Q: This site, on DNA topoisomerase IV from Flavobacteriaceae, sets hydrophobic and aromatic side chains on strands beside a loop carrying neighboring aspartates. How does a nanobody cover the greasy part while accommodating the charge?

The target sequence, possibly a single domain: MIKNILYTAFLSLFISSCYQPERDCEKYKTGTFKFTYEVGDTIKEGKFIRTDDYSVDYYENKVDSATVRWFNDCEFVLQDINSKTAIHYKIISTTDSSYTFQYNSAVKDPNKKLVVKTGTAIKTN

The starting nanobody: DVQLQASGGGSVQAGGSLRLSCVASQNISNFLEMGWYRQVPGSQRERVALIIGALILYAGSVEGRFTISRDNAKNSIYLQMNNLKPEDSAVYYCRAEASGNYWGQGTQVTVSS

A model of the two together, with the target as the first chain:
Amino acid sequence: MIKNILYTAFLSLFISSCYQPERDCEKYKTGTFKFTYEVGDTIKEGKFIRTDDYSVDYYENKVDSATVRWFNDCEFVLQDINSKTAIHYKIISTTDSSYTFQYNSAVKDPNKKLVVKTGTAIKTN
Amino acid sequence: DVQLQASGGGSVQAGGSLRLSCVASQNISNFLEMGWYRQVPGSQRERVALIIGALILYAGSVEGRFTISRDNAKNSIYLQMNNLKPEDSAVYYCRAEASGNYWGQGTQVTVSS
Repeated sequence: MIKNILYTAFLSLFISSCYQPERDCEKYKTGTFKFTYEVGDTIKEGKFIRTDDYSVDYYENKVDSATVRWFNDCEFVLQDINSKTAIHYKIISTTDSSYTFQYNSAVKDPNKKLVVKTGTAIKTN
Repeated sequence: DVQLQASGGGSVQAGGSLRLSCVASQNISNFLEMGWYRQVPGSQRERVALIIGALILYAGSVEGRFTISRDNAKNSIYLQMNNLKPEDSAVYYCRAEASGNYWGQGTQVTVSS
């Protein structure tokens, strides 16, 4: 009876270890990525490069650049180099080649509700 | 295990020009970032010029005087430094970000009055 309780507790510890989150955010800290976004009813594709310190988006005929600051393994802020607009990102799930993220303005407006949007990025390099 | 070989430093009078070269040991077309940093004794390295894909970023103190360029066929980046000033005197380092962060050995630039 005591041995069976010990085996059950030991197995429970292993099962608990196997329930770790499916987020491997470190894999997606840097790289080259594709993403999709909507313009009206049209889905379009863009590319971005994220380095340790910068994120550079290439979409349509535009190039946007931002500084990157990570708060923890899965959350970061992009601040546009020119406009200083800051967007908060949270990686909420990962696969072998992609991540899903939430994003919202990093600056709260007490007169507006926080709008949280989602996106998916595919790592290509 | 990217190796970077920097060269082209030297001594020059103010108003002069130098061209730095950095050759990588492997193909650079898939690097996330390449660029130049510089350091004076007692200070941290500062960014001078970066290439991230098609984007080029300069430090404000060198914009209009320095030009970074890339030649993928030669696995090289360059820094053309024109109208040099004494405050440009530093050790210049090339850097690459790919699967990791890699630094070349420094090359000294000395600008005399």

A: All structures and outcomes here are computed, not measured. Numbering is sequential along each chain, with no antibody scheme, and substitutions are always in the binder. Initially, CDR1 and CDR2 lie against the target's I49, Y54 and V56, while CDR3 meets its D52 and framework R47 pairs with its D53.

Q: The binder's S29, in CDR1, makes no steady contact. Would S29D leave it binding any differently from the starting design?

A: Yes, more weakly, by prediction. No reliable pose emerges, and the contacts don't explain why.

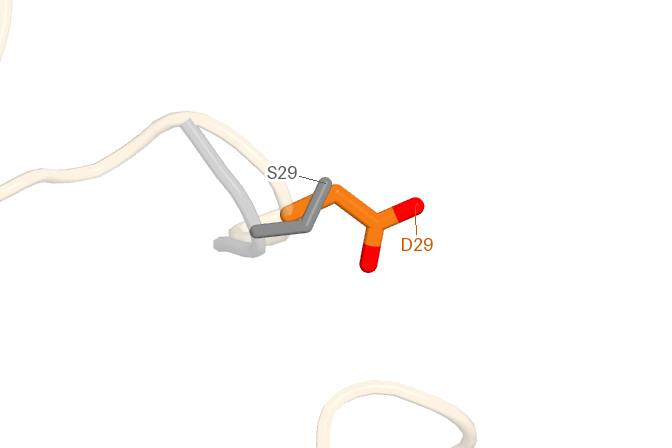
S29D laid onto the earlier pose, with the old side chain gray, the new one orange and no target residue (blue in these close-ups) near enough to draw. The close-ups each come from a single predicted structure, whose polar contacts are dashed; the text goes by what most predictions agree on, which may be fewer bonds.

Q: L32, also in CDR1, rests against the target's T30, G31 and I49. Suppose L32F were present. Would this become a poorer binder?

A: Yes, a far poorer one is predicted, with no dependable placement. The rigid ring may not fit where leucine does.

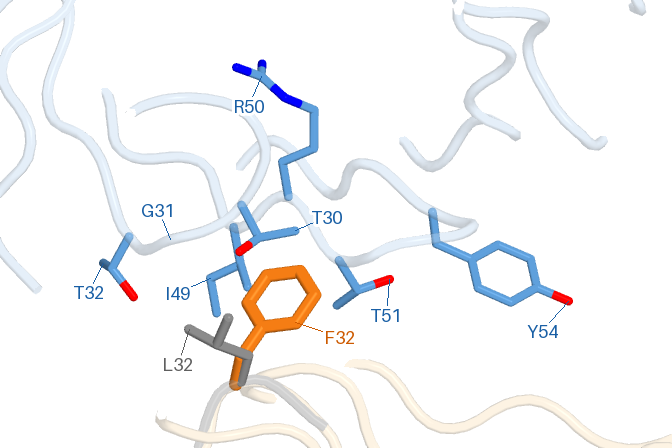
L32F laid onto the earlier pose, near the target's T30, G31 and I49.

Q: In CDR2, L50 touches the target's Y54, while I52 covers its I49, T51, Y54 and V56 and makes a backbone hydrogen bond to its Y58. In CDR3, N101 hydrogen-bonds to the target's D52. Is L50Y+I52F+N101S worth it?

A: Probably not; binding is predicted to fall sharply, and the pose is uncertain. The added rings might crowd the target's Y54, but no substitution is isolated.

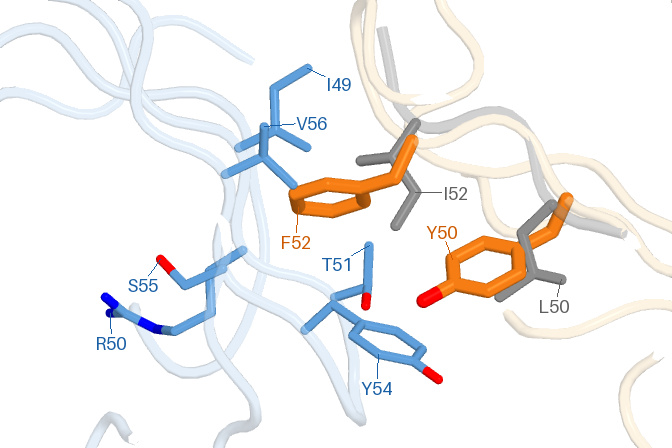
I52F and L50Y laid onto the earlier pose, by the target's I49, Y54 and V56.

Q: L32 and L50 supply that packing, and CDR2's A54 bonds through its backbone to the target's Y58. Would L32A+L50S+A54V change binding?

A: Yes, predicted binding is much weaker, without a credible pose. Shortening both leucines plausibly removes hydrophobic cover, though A54V could also contribute.

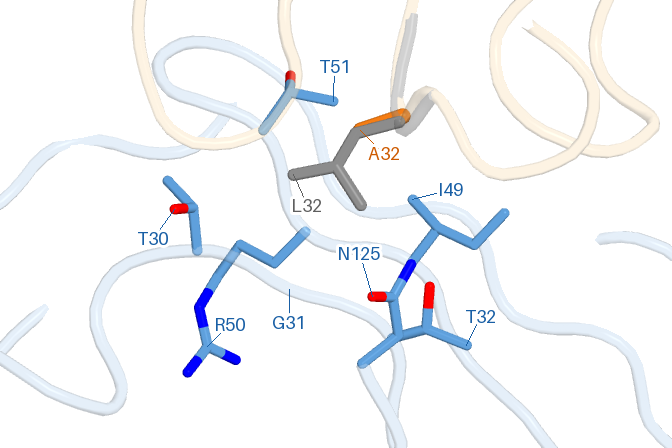
L32A laid onto the earlier pose, beside the target's T30, G31 and I49.

Q: CDR1's N30 makes a backbone hydrogen bond to the target's N125. Suppose N30V were present. A poorer binder?

A: Yes, far poorer in the prediction, with no settled position. Asparagine adopts backbone angles that branched valine resists, so loop shape may be involved.

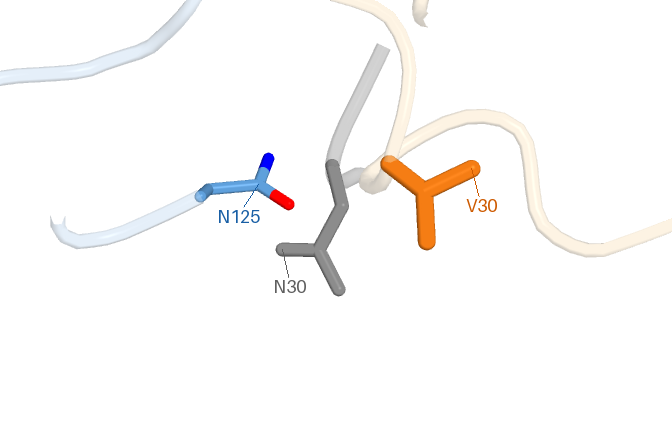
N30V laid onto the earlier pose, near the target's N125.

Q: S29 has no steady partner, and CDR2's L57 touches the target's Y54. CDR3's E97 lies against the target's T51 and D52, hydrogen-bonding to that aspartate's backbone despite their like charges. Is S29D+L57V+E97L worthwhile?

A: Probably, yes. A gain in binding is predicted, and this becomes the running best. D29 has no steady partner either, V57 keeps the Y54 contact, and L97 meets T51. The binder's A54 gains packing on the target's Y58, and L55 on its Y54 and I81, while the hydrogen bonds from I52 and N101 disappear. Relief of repulsion with the target's D52 is a plausible cause, especially as S29D alone fares worse, but E97L is not isolated.

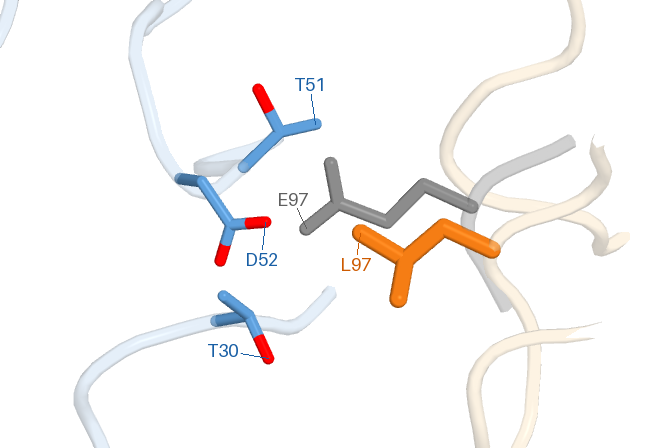
E97L beside the target's T30, T51 and D52.

Q: I52 still covers the target's I49, T51, Y54 and V56. Would I52L bind any differently from the running best?

A: Yes, far more weakly, it is predicted, and no trustworthy pose remains. The two side chains are isomers, so this patch seems to select for shape as well as greasiness.

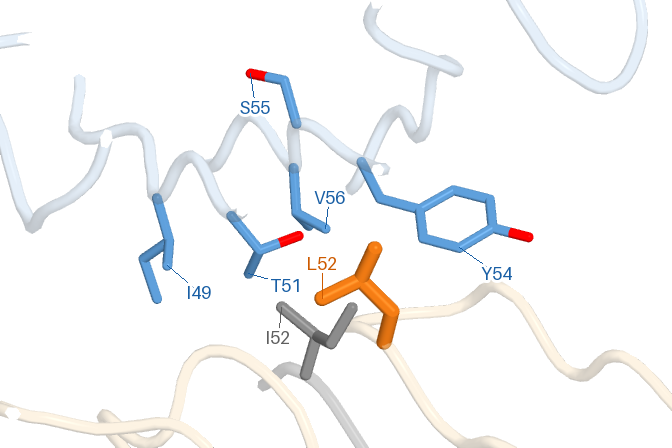
I52L among the target's I49, T51, Y54 and V56.

Q: Suppose N30H replaced the residue whose backbone bonds to the target's N125. Would the binder be poorer?

A: Yes, much poorer by prediction, with its placement unresolved. Histidine is polar too, so polarity alone apparently cannot stand in for asparagine.

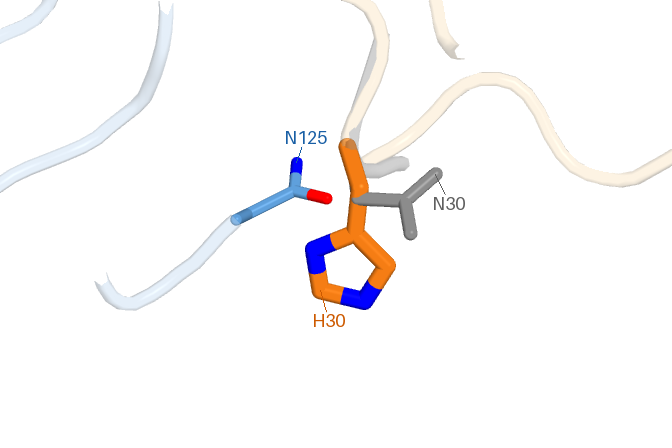
N30H laid onto the earlier pose, near the target's N125.

Q: L32 and I52 flank the target's I49, and L97 touches its T51. What about L32M+I52K+L97T: worth it?

A: Probably not; a large drop is predicted, with no convincing pose. Burying lysine's charge in a hydrophobic patch is a likely cost, though the other substitutions may share the blame.

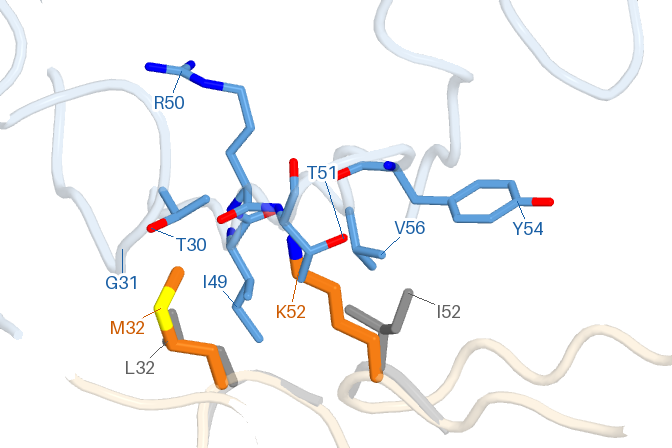
I52K and L32M laid onto the earlier pose, by the target's G31, I49 and Y54.

Q: Would L32M alone, replacing the leucine against the target's T30, G31 and I49, alter binding?

A: Yes, the modelled binding is weaker. M32 keeps G31 and I49 but loses T30, and the binder's E33 loses a hydrogen bond to the target's T51. Unbranched methionine probably fills the space less well.

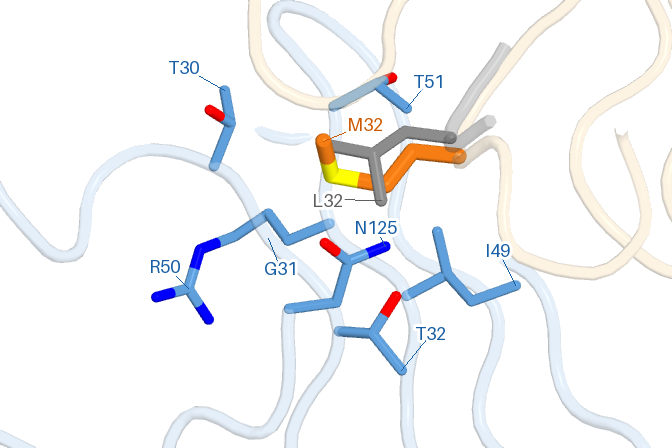
L32M beside the target's T30, G31 and I49.

Q: CDR3's R95 forms a salt bridge with the target's D52. Suppose R95A were present. Would binding suffer?

A: Yes, heavily, according to the prediction, which finds no firm pose. Alanine cannot pair with the aspartate, suggesting that the bridge helps anchor the binder.

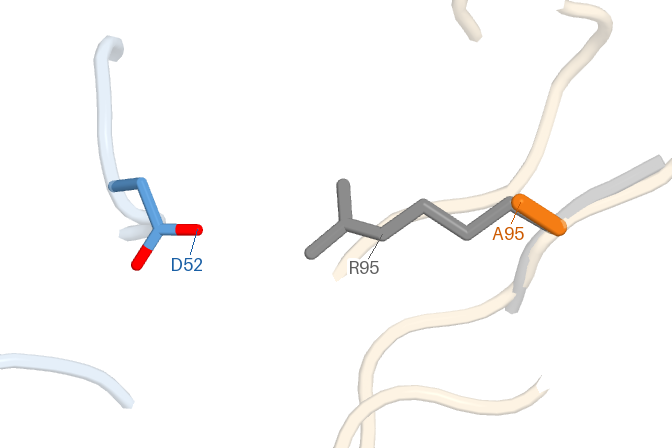
R95A laid onto the earlier pose, near the target's D52.

Q: N30 bonds to the target's N125, V57 touches its Y54, and R95 pairs with its D52. Is N30D+V57T+R95H worth making?

A: Probably not; predicted binding falls steeply and the pose is indeterminate. Histidine is shorter than arginine and mostly neutral, so a lost bridge would fit, but its effect isn't separated from the others.

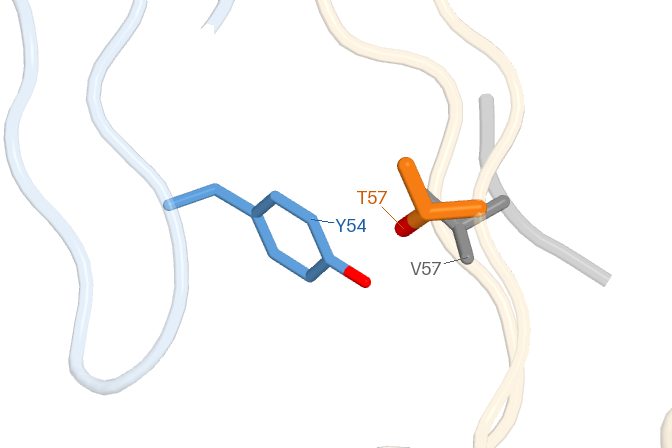
V57T beside the target's Y54.

Q: Would N30Q, lengthening the amide side chain at that backbone bond to the target's N125, make any difference?

A: Yes, weaker binding is predicted. The bond survives, so it doesn't explain the loss; asparagine may simply suit the loop better.

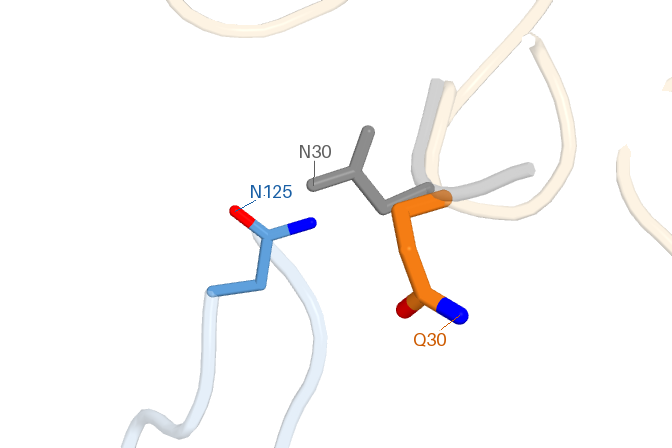
N30Q near the target's N125.

Q: Suppose I52Q replaced the isoleucine lying on the target's I49, T51, Y54 and V56. A poorer binder?

A: Yes, a far poorer one is expected, with no clear docking position. Glutamine probably misses isoleucine's shape and brings a polar amide into greasy surroundings.

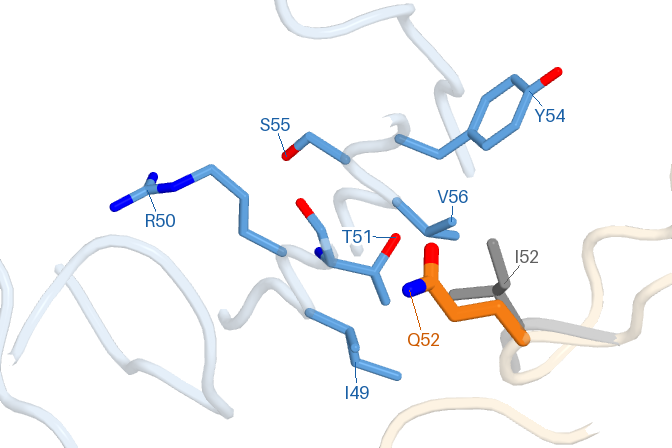
I52Q laid onto the earlier pose, among the target's I49, Y54 and V56.

Q: In CDR2, G53 grazes the target's I49 and Y58, A54 has packing and a backbone bond with its Y58, and V57 touches its Y54. Is G53D+A54L+V57L worth it?

A: Probably not; binding is predicted to fall a long way. D53 in the binder gains packing on I49 and a hydrogen bond to Y58, and L57 keeps Y54, but L54 loses the backbone bond and only brushes Y58. Larger residues may distort this turn, though none is tested alone.

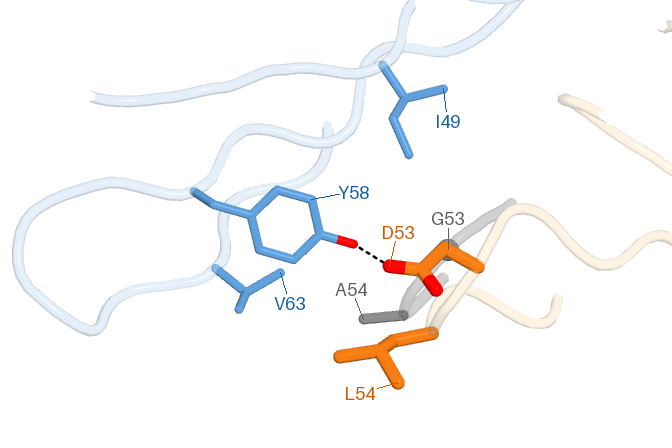
A54L and G53D by the target's I49, Y58 and V63.

Q: A54 holds the target's Y58, V57 its Y54, and L97 its T51. Would A54G+V57I+L97R shift binding?

A: Yes, to a much weaker predicted level, with no reliable arrangement. Arginine near the target's D52 might seem attractive, but any benefit could be masked, perhaps by losing alanine's packing.

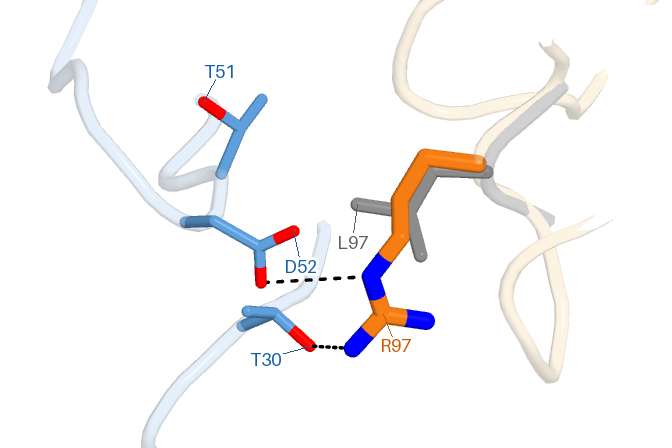
L97R near the target's T30, T51 and D52.

Q: CDR3's A98 has no steady contact. Suppose A98K were present. Would this become a poorer binder?

A: No, a better one is predicted, and it becomes the running best. K98 has no steady partner either, so contacts don't explain the gain. Longer-range attraction to the acidic loop is one possibility.

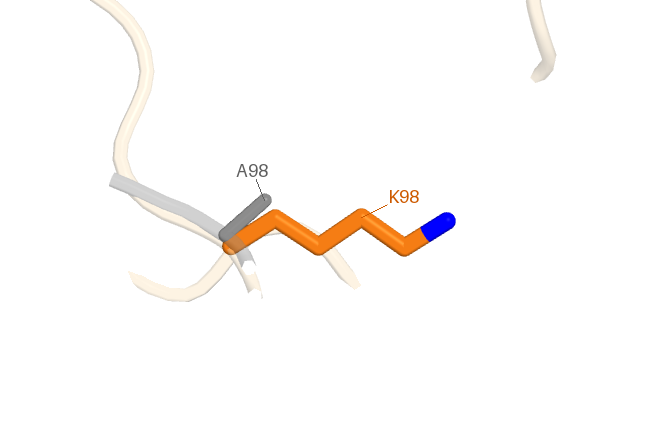
A98K, with no target residue near enough to draw.

Q: N30 bonds to the target's N125, L32 rests on its T30, G31 and I49, and G53 skims its I49 and Y58. Is N30G+L32I+G53A worthwhile?

A: Probably not; a large loss is predicted. G30 loses the bond, I32 loses T30, and A53 settles against Y58. The binder's I52 also slips off I49, and its A54 stops packing on Y58. The loops seem to sit differently, with no single substitution identifiable as the cause.

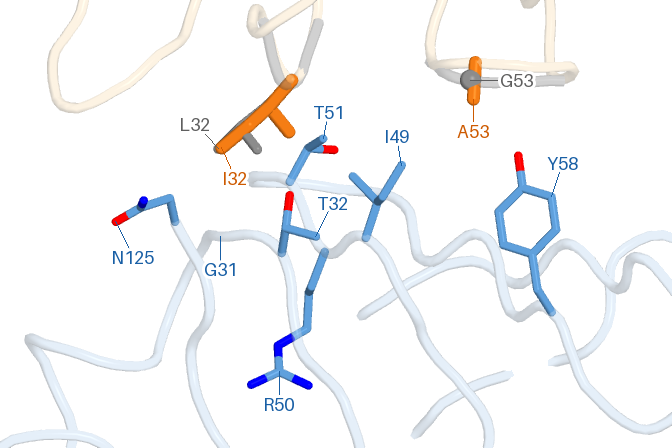
L32I and G53A by the target's G31, I49 and Y58.

Q: Which design is best overall?

A: The one carrying S29D+L57V+E97L+A98K. It is predicted to bind far better than the start, with moderate confidence in its interface.

Its sequence: DVQLQASGGGSVQAGGSLRLSCVASQNIDNFLEMGWYRQVPGSQRERVALIIGALIVYAGSVEGRFTISRDNAKNSIYLQMNNLKPEDSAVYYCRALKSGNYWGQGTQVTVSS

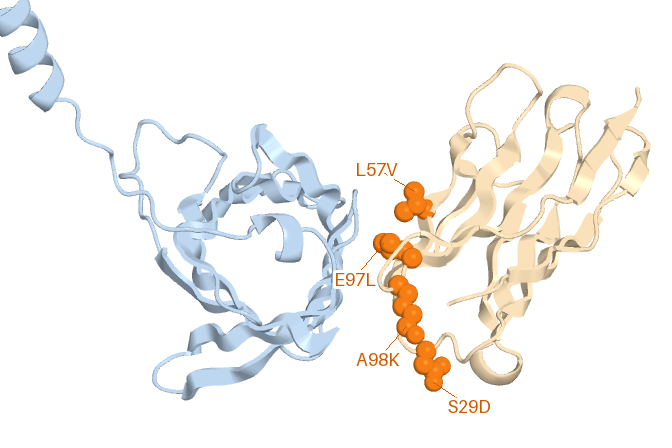
The final complex, with the target pale blue, the binder pale orange and the changed side chains as orange spheres.

Q: So what does this target want from a binder?

A: The predictions favor precisely shaped aliphatic side chains on the strands: isoleucine at binder position 52 over the target's I49, T51, Y54 and V56, and leucine at 32 against its T30, G31 and I49. The binder's L50, L55 and V57 surround the target's Y54. Small residues at binder positions 53 and 54 appear to suit Y58, though that evidence comes from combined substitutions. Asparagine is preferred at 30, where the backbone meets the target's N125.

At the acidic loop, they favor R95 paired with the target's D52, with R47 retained against its D53 and E33 against its T51. Lysine at 98 helps without steady contact, and leucine at 97 is favored as part of a combination. They argue against replacing the binder's N30, L32, I52 or R95, even conservatively, and more tentatively against placing an acid beside the target's D52.